A glutamate on an exposed helix sat at the centre of this site on a DUF2203 domain-containing protein, with small and branched hydrophobic side chains to one side and an aspartate to the other. The binder was a nanobody, numbered here sequentially along its chain. All structures and effects on binding were computed, not measured.

Target sequence: MGRIFTVEEARALMPALLERADEFVSLRGDLAELVRDLREHGVSESGGLPEAKAFEARLDEILGWFEAHGIEIKGVAPLLVDFPSVLDGVSVRLCWLEGDRDLAWYHREDLGFAGRRPLRRA

Starting nanobody: QVQLVETGGGLVQPGGSLRLSCTASGFTFSWHSMTWYRQAPGKQRELVAVIFSIDGVTNYTDSVRGRFTISRDNTKNMVYLQMNSLKPEDTAVYYCNVFHKDSWGQGTQVTVSS

Backbone model:
């Protein structure tokens, strides 16, 4: 059974979400640079395959945090996550996209990101 | 949970070729870097190749560089290892895996012998 959030419950998690999202984005960039440098130069100032393995492990741990809280991960480049919710009796997803400053959007469960609409009374 | 099924092993003469396949399930395949490992009798399992989820960048252990090619098909949740110019030293059970995880399938036996 998946967790259903009120808007208030989802917003209460936003400080923790933003902190983890910031770390995720930073590590994702570090990993991308490391693997490119290894391919192009055979070496990287950030290390080699063991360091890449550690970066991927930490990225996966962060994704695990979202999952443990019942937050659905829809993409990782860019990072896109959804809080299952109900608004006016309709099943929706409160959605957060990498770069959003807060939780200000939703879409119907049967639509994806293309159906994204602003939350009222943010 | 994570499930990995390796196929394509067999007996081949030195200088020959084989293509190994791995079907993966139980996780979001396209988000994860994938590896091939091998384990010869009495030896520790060793990394052979990695293909990163970012840009499809690959890396190989020195003993196989230029002879083996790792590739993936995200639409089929498959990872492959094309092995050319095989040597007796390549004889091992070959395993695929998620790069940072320790979940193992049954492996597939590759034997390179005259």
């Amino acid at each position: 059974m998946g967790r259903i959030f009120t808007v208030e419950e989802a917003r209460a998690l936003m400080p923790a979400l933003l902190e983890r999202a910031d770390e995720f984005v930073s590590l994702r960039g570090d990993l991308a640079e490391l693997v490119r440098d290894l391919r192009e130069h055979g070496v990287s100032e950030s290390g080699g395959l063991p360091e890449a393995k550690a970066f991927e492990a930490r990225l996966d741990e962060i994704l695990g945090w979202f999952e443990a809280h019942g937050i659905e991960i829809k993409g990782v480049a860019p990072l896109l996550v959804d809080f299952p919710s109900v608004l006016d009796g309709v099943s929706v997803r409160l959605c957060w996209l990498e770069g959003d400053r807060d939780l200000a959007w939703y879409h119907r469960e049967d639509l994806g990101f293309a159906g994204r609409r602003p939350l009222r009374r943010a | 949970q994570v499930q990995l099924v390796e196929t394509g092993g067999g007996l081949v003469q030195p200088g020959g070729s084989l293509r190994l396949s791995c079907t993966a399930s139980g996780f979001t395949f396209s988000w994860h870097s994938m590896t091939w490992y091998r384990q010869a009798p009495g030896k520790q399992r060793e990394l052979v190749a990695v293909i990163f989820s970012i840009d499809g960048v690959t890396n190989y252990t020195d003993s196989v560089r230029g002879r083996f090619t790792i590739s993936r098909d995200n639409t089929k949740n498959m990872v492959y290892l094309q092995m050319n110019s095989l040597k007796p030293e390549d004889t091992a059970v070959y395993y695929c895996n998620v790069f940072h995880k320790d979940s193992w399938g049954q492996g597939t036996q590759v034997t390179v012998s005259s």

That glutamate, target Glu56, met the nanobody's Ser33 in CDR1 and its Phe99 and His100 in CDR3. Each round made substitutions in the best nanobody so far, called the template, and was judged against it.

## Round 1: Across the loops

Ser33Gly, Val57Thr and Phe99Trp came together. On the target, Ser33 had hydrogen-bonded to Glu56, Val57 had touched Val35 and Arg39, and Phe99 had covered Leu49, Ala52, Lys53 and Glu56. The variant ranked far worse. Tryptophan kept the same partners and glycine bonded to Glu56 through its backbone, while threonine lost Val35. No single substitution could be blamed.

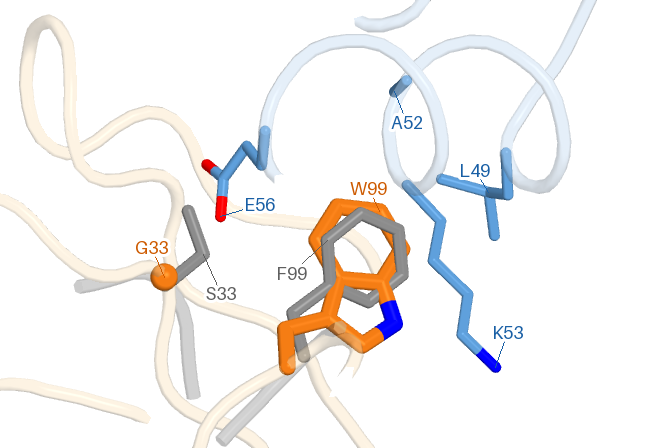
Phe99Trp and Ser33Gly near target Leu49, Ala52, Lys53 and Glu56, with old side chains gray, new ones orange and target residues blue. Throughout, dashed lines are the polar contacts of just the one model drawn; a bond that most other predictions lack is treated as absent in the text.

## Round 2: Around target Leu49

Val50Leu, Phe52Leu and Asn59Arg changed CDR2 residues that met target Leu49, Val50 only faintly. Phe52 had also touched target Val35 and Ala52. Predicted affinity was lower. In a shifted pose, Leu50 rested against Leu49, Leu52 missed Ala52, and Arg59 merely grazed the target. Losing the ring was one possible cause.

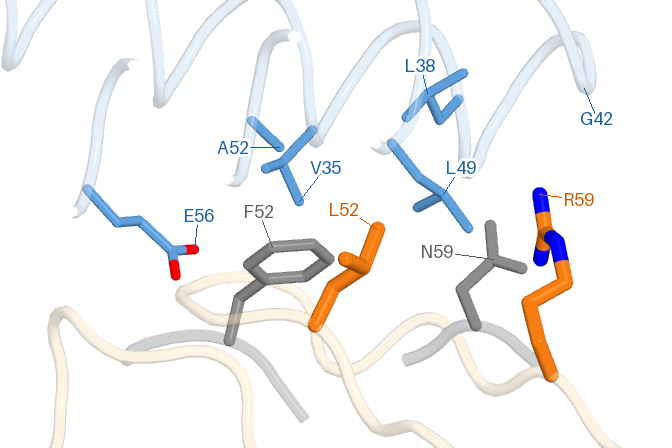
Phe52Leu and Asn59Arg beside target Val35, Leu38, Leu49 and Ala52.

## Round 3: An amide at 52

Phe52Asn alone replaced the ring lying against target Val35, Leu49 and Ala52. It underperformed badly in silico, and no reliable complex emerged. A small polar amide probably could not cover this hydrophobic patch.

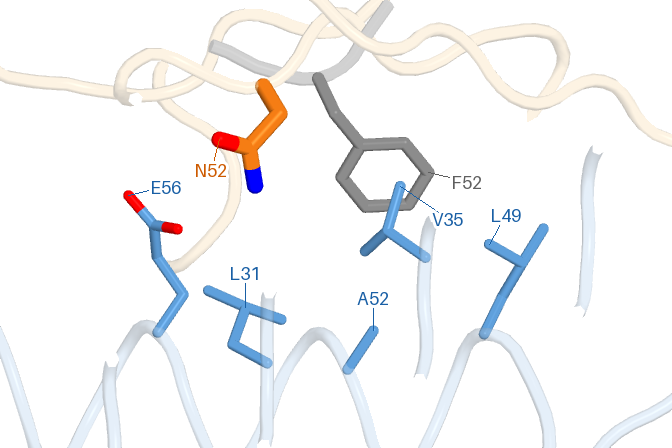
Phe52Asn with target Val35, Leu49 and Ala52.

## Round 4: Methionines in CDR2

Phe52Met replaced the same ring, alongside Ile54Met and Lys101Arg. Ile54 had touched target Leu31, and Lys101 had formed a salt bridge with target Asp60. The set was expected to reduce affinity. Met52 retained only target Val35 and Arg101 had no stable partner, although Met54 added target Ala32 and binder Asp55 paired with target Arg36. A flexible chain may have been a poor stand-in for the ring.

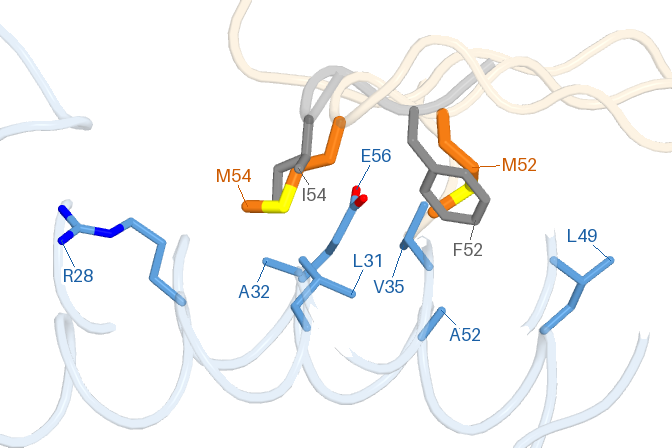
Phe52Met and Ile54Met among target Leu31, Ala32, Val35 and Leu49.

## Round 5: A ring at 54

Ile54Phe enlarged the side chain resting on target Leu31. Predicted affinity was essentially unchanged, and the template stayed. The ring reached target Arg28, Leu59 and Val76 as well as Leu31, so broader contact did not in itself improve the design.

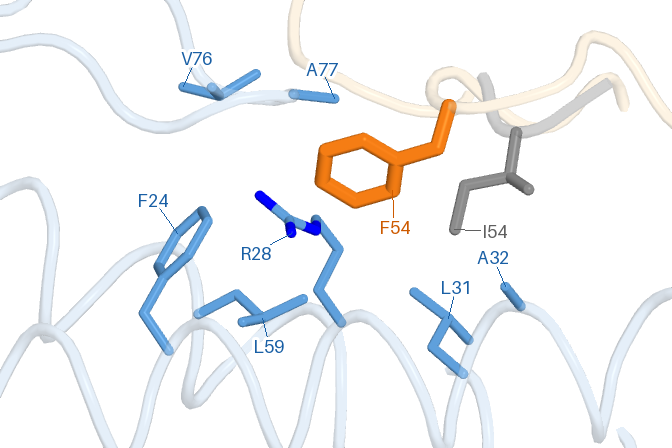
Ile54Phe near target Arg28, Leu31, Leu59 and Val76.

## Round 6: A charge at 99

Phe99Asp removed the ring spanning target Leu49, Ala52, Lys53 and Glu56. Predicted affinity fell sharply, and the nanobody could not be placed with confidence. Aspartate likely sacrificed hydrophobic cover while bringing a negative charge near Glu56.

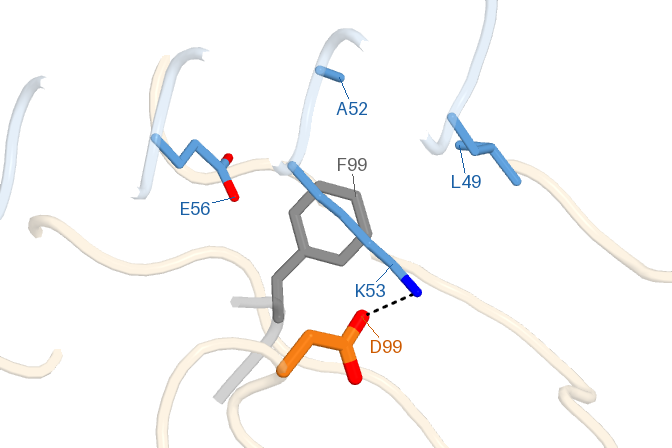
Phe99Asp with target Leu49, Ala52, Lys53 and Glu56.

## Round 7: Leucine at 99

Phe99Leu presented an aliphatic side chain to that same stretch of helix. It ranked worse. Leucine lost target Leu49, and binder Phe52 lost target Ala52. Hydrophobicity alone seemed insufficient without the ring's size and flat face.

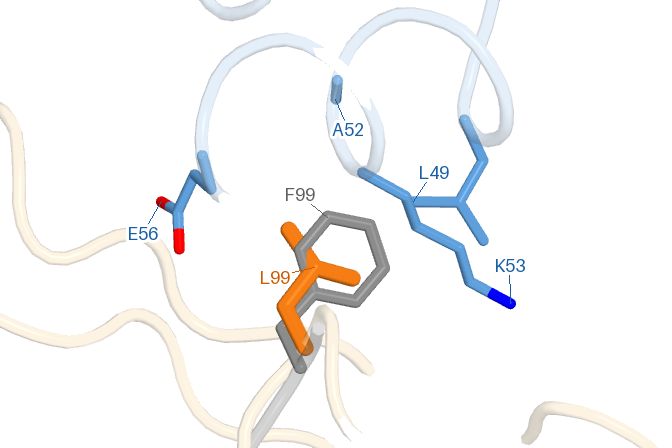
Phe99Leu against target Leu49, Ala52, Lys53 and Glu56.

## Round 8: Tyrosine at 100

His100Tyr altered the residue lying along target Glu56, Ala57 and Asp60. The variant underperformed in silico. Tyrosine kept those partners and hydrogen-bonded to Asp60, but binder Lys101 lost its salt bridge there. The larger ring may have disturbed its neighbour, though new polar contacts elsewhere left the explanation uncertain.

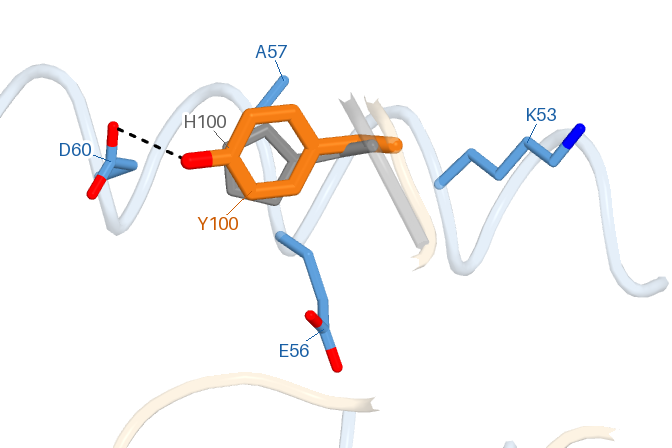
His100Tyr beside target Glu56, Ala57 and Asp60.

## Round 9: CDR1 and CDR3

Trp31Phe, Lys101Arg and Asp102Asn were combined. Trp31 had touched target Ile73 and Val76, Lys101 had paired with target Asp60, and Asp102 had lacked a regular partner. The ranking hardly moved, and the template was retained. Phe31 kept the old contacts and added target Gly75, Arg101 lost the bridge, and Asn102 hydrogen-bonded to target Lys53. Gains and losses may have cancelled.

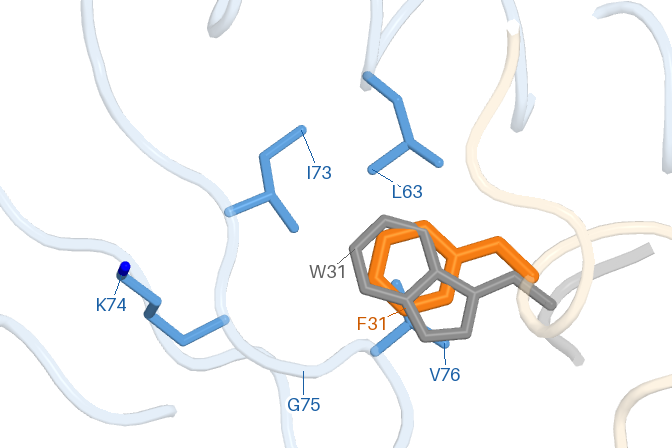
Trp31Phe near target Ile73, Gly75 and Val76.

## Round 10: Along CDR2

Ile54Leu, Val57Ile and Asn59Arg changed residues that had touched, respectively, the target's Leu31, its Val35 and Arg39, and its Leu49. The combination was expected to enhance affinity and became the template. Leu54 added target Arg28, Ile57 added target Arg36, and Arg59 lay against target Leu38, hydrogen-bonding to its backbone. Binder Tyr37 bonded to target Lys53, while Phe52 lost target Leu49 and Ala52. Arginine's reach plausibly helped, but its contribution was not isolated.

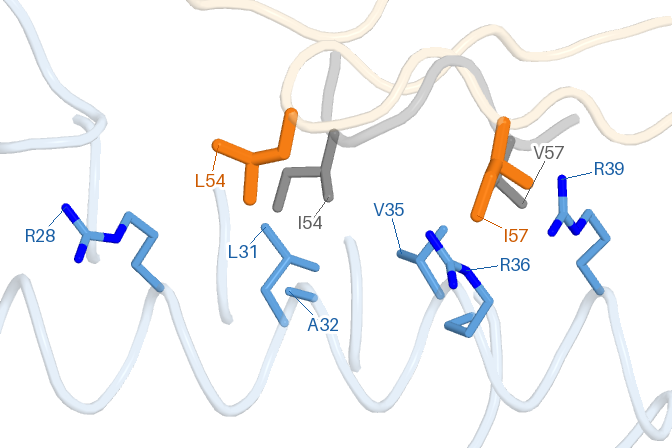
Val57Ile and Ile54Leu along target Arg28, Leu31, Val35, Arg36 and Arg39.

## Round 11: Tyrosine at 55

Asp55Tyr replaced a residue that had only brushed target Ala32, Val35 and Arg36. Predicted affinity was lower. The nanobody docked differently, with Tyr55 on target Lys53 and Ala57. A small acid probably suited the original, arginine-rich surroundings better.

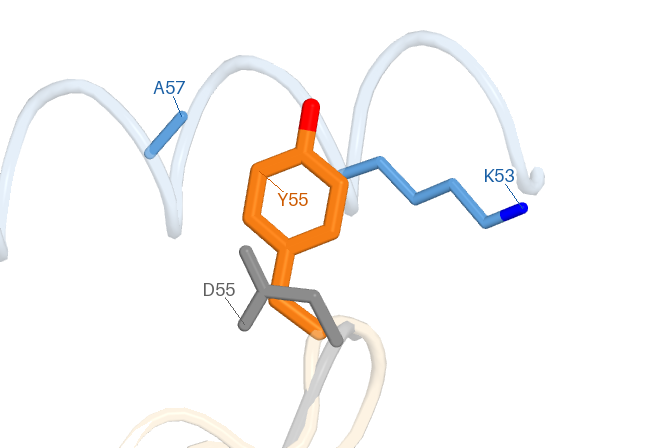
Asp55Tyr near target Lys53 and Ala57, with the old binder laid onto the new pose.

## Round 12: Positions 33, 57 and 100

Ser33Arg, Ile57Phe and His100Thr came next. Ser33 had bonded to target Glu56, Ile57 had touched target Val35, Arg36 and Arg39, and His100 had lain along the target helix from Lys53 to Asp60. The variant ranked far worse and gave no dependable pose. Arginine may have crowded the serine's space, but the cause remained unresolved.

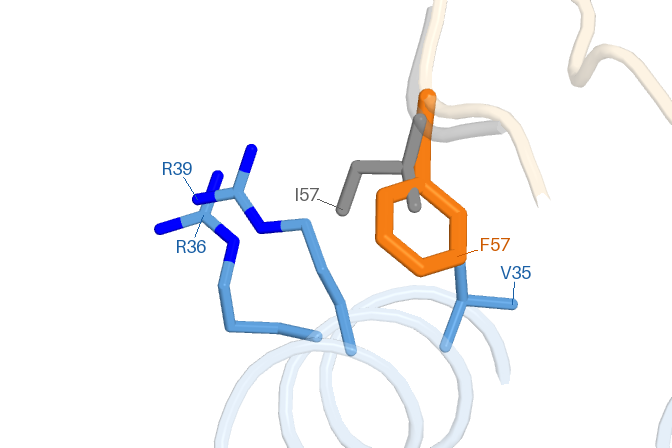
Ile57Phe near target Val35, Arg36 and Arg39, with the variant laid onto the template's pose.

## Round 13: Isoleucine at 99

Phe99Ile replaced a ring that now touched target Ala52, Lys53 and Glu56. It was expected to reduce affinity greatly. Isoleucine met target Leu49 and Glu56 but missed Ala52 and Lys53. Its short, branched shape apparently could not lie across the helix as phenylalanine had.

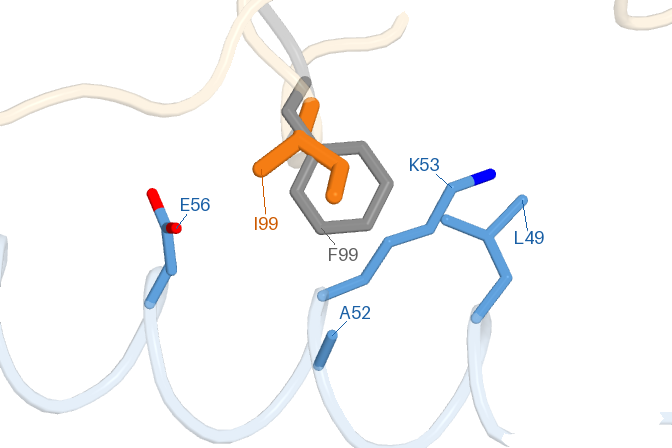
Phe99Ile with target Leu49, Ala52, Lys53 and Glu56.

## Round 14: Positions 32, 33 and 99

His32Tyr and Ser33Gly changed the hydrogen-bond partners of target Asp60 and Glu56, respectively, while Phe99Pro replaced the same CDR3 ring. The design underperformed severely in silico, with no trustworthy placement. Given the single substitutions at 99, losing that ring was the leading suspect, and proline may also have distorted the loop.

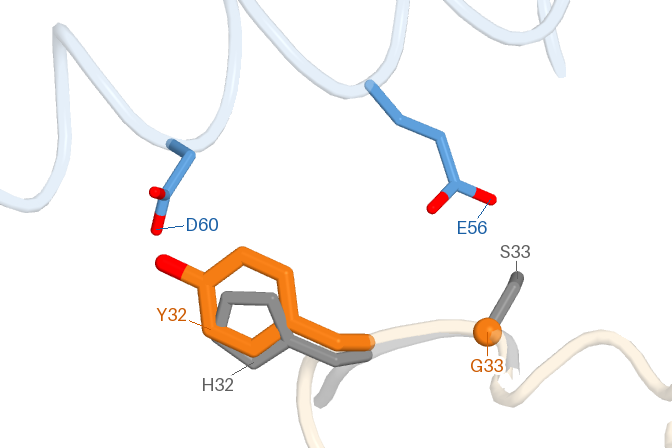
His32Tyr and Ser33Gly near target Glu56 and Asp60, with the variant laid onto the template's pose.

## Round 15: Positions 32, 54 and 56

His32Tyr was now combined with Leu54Ile and Gly56Asn. His32 had bonded to target Asp60, Leu54 had touched target Arg28 and Leu31, and Gly56 had made no lasting contact. This variant ranked better and became the template.

Tyr32 both bonded to Asp60 and leaned against it, the restored Ile54 met target Leu31 and Ala32, and Asn56 found no steady partner. Binder Phe52 regained target Leu49 and Ala52, and binder Asp102 paired with target Lys53 as Tyr37 and His100 released it. Tyrosine's added packing may have helped, though the gain belonged to the whole set.

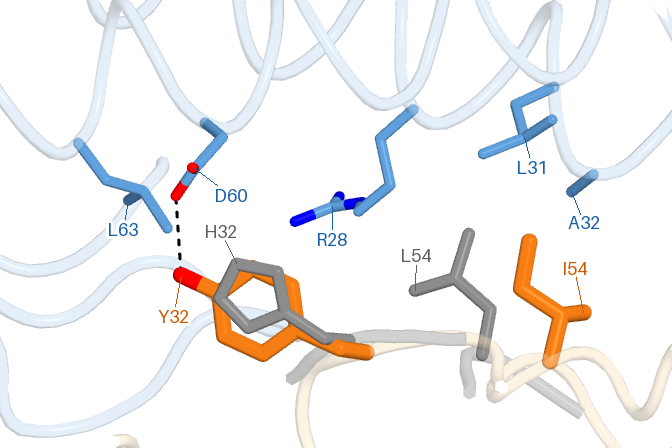
Leu54Ile and His32Tyr with target Arg28, Leu31, Ala32 and Asp60.

## Round 16: Positions 31, 54 and 100

Trp31Met, Ile54Val and His100Asp were made together. Trp31 had covered target Leu63, Ile73 and Val76, Ile54 had met target Leu31 and Ala32, and His100 had touched target Glu56, Ala57 and Asp60. Predicted affinity dropped. The pose changed, taking Met31 to target Val35, Val54 to target Glu56 and Asp100 to target Arg28. Repulsion between the new aspartate and the acidic helix may have driven the move.

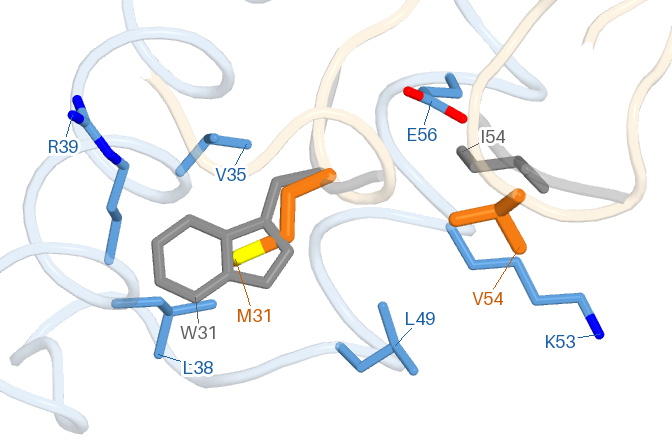
Trp31Met and Ile54Val near target Val35, Leu38, Arg39, Lys53 and Glu56, with the old binder laid onto the new pose.

## Round 17: Positions 32, 52 and 54

Tyr32Lys, Phe52Leu and Ile54Leu altered, respectively, the contacts with target Asp60, the patch around target Val35 and Leu49, and target Leu31 and Ala32. The variant ranked far worse, and no convincing complex formed. Leucine at 54 had been tolerated earlier, so losing one or both rings seemed the likelier cause.

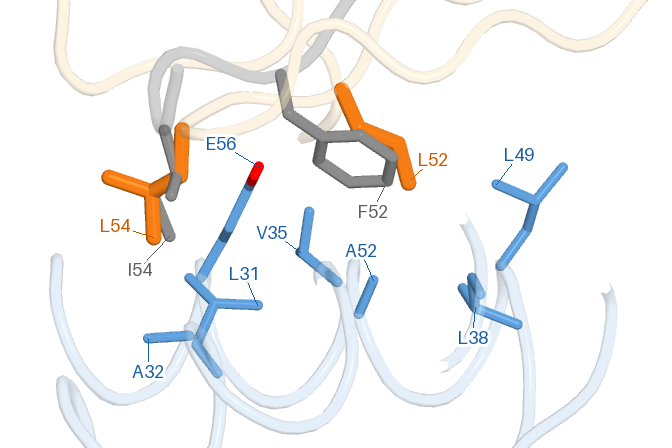
Phe52Leu and Ile54Leu among target Leu31, Ala32, Val35, Leu49 and Ala52.

## Round 18: Serine at 57

Ile57Ser shortened the side chain touching target Val35, Arg36 and Arg39. It outperformed the template in silico and was kept. Serine retained only Arg39, but binder Asp55 formed a salt bridge with that arginine, and Ile54 moved from target Leu31 to Val35. The smaller residue probably gave its neighbours room to settle.

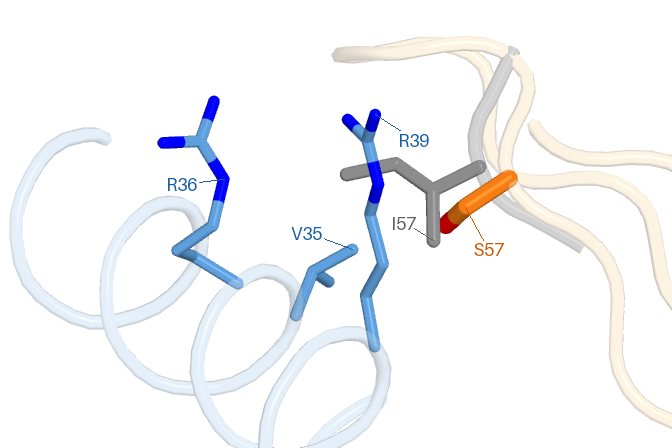
Ile57Ser beside target Val35, Arg36 and Arg39.

## What the predictions favored

The round 18 design was the best overall and ranked far better than the start, with a confidently modelled interface. Its net substitutions were His32Tyr, Gly56Asn, Val57Ser and Asn59Arg.

Final nanobody: QVQLVETGGGLVQPGGSLRLSCTASGFTFSWYSMTWYRQAPGKQRELVAVIFSIDNSTRYTDSVRGRFTISRDNTKNMVYLQMNSLKPEDTAVYYCNVFHKDSWGQGTQVTVSS

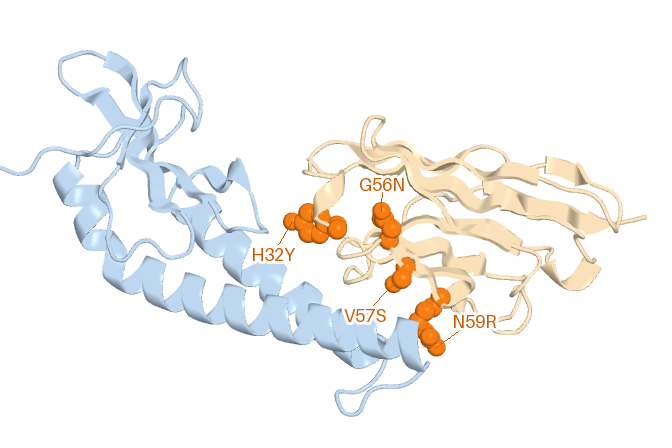
The final complex, with the target pale blue, the binder pale orange and side chains that differ from the start as orange spheres.

Above all, the predictions favored phenylalanines at binder positions 52 and 99, the first on target Val35 and Leu49, the second across the target helix from Leu49 to Glu56. The acidic part of the site suited hydrogen-bond donors and a positive charge: binder Ser33 at target Glu56, and binder Tyr32, His100 and Lys101 around target Asp60.

Around this core, they favored an aromatic residue at 31 against target Ile73 and Val76, a hydrophobic one at 54, and serine over isoleucine at 57. Binder Asp55 and Asp102 complemented target Arg39 and Lys53, and Arg59 reached the backbone of target Leu38, although positions 31, 32, 33, 59, 101 and 102 were only ever changed in groups. The predictions argued against aliphatic or polar replacements for either phenylalanine, tyrosine at 55 or 100, and, more tentatively, acidic side chains facing target Glu56 and Asp60.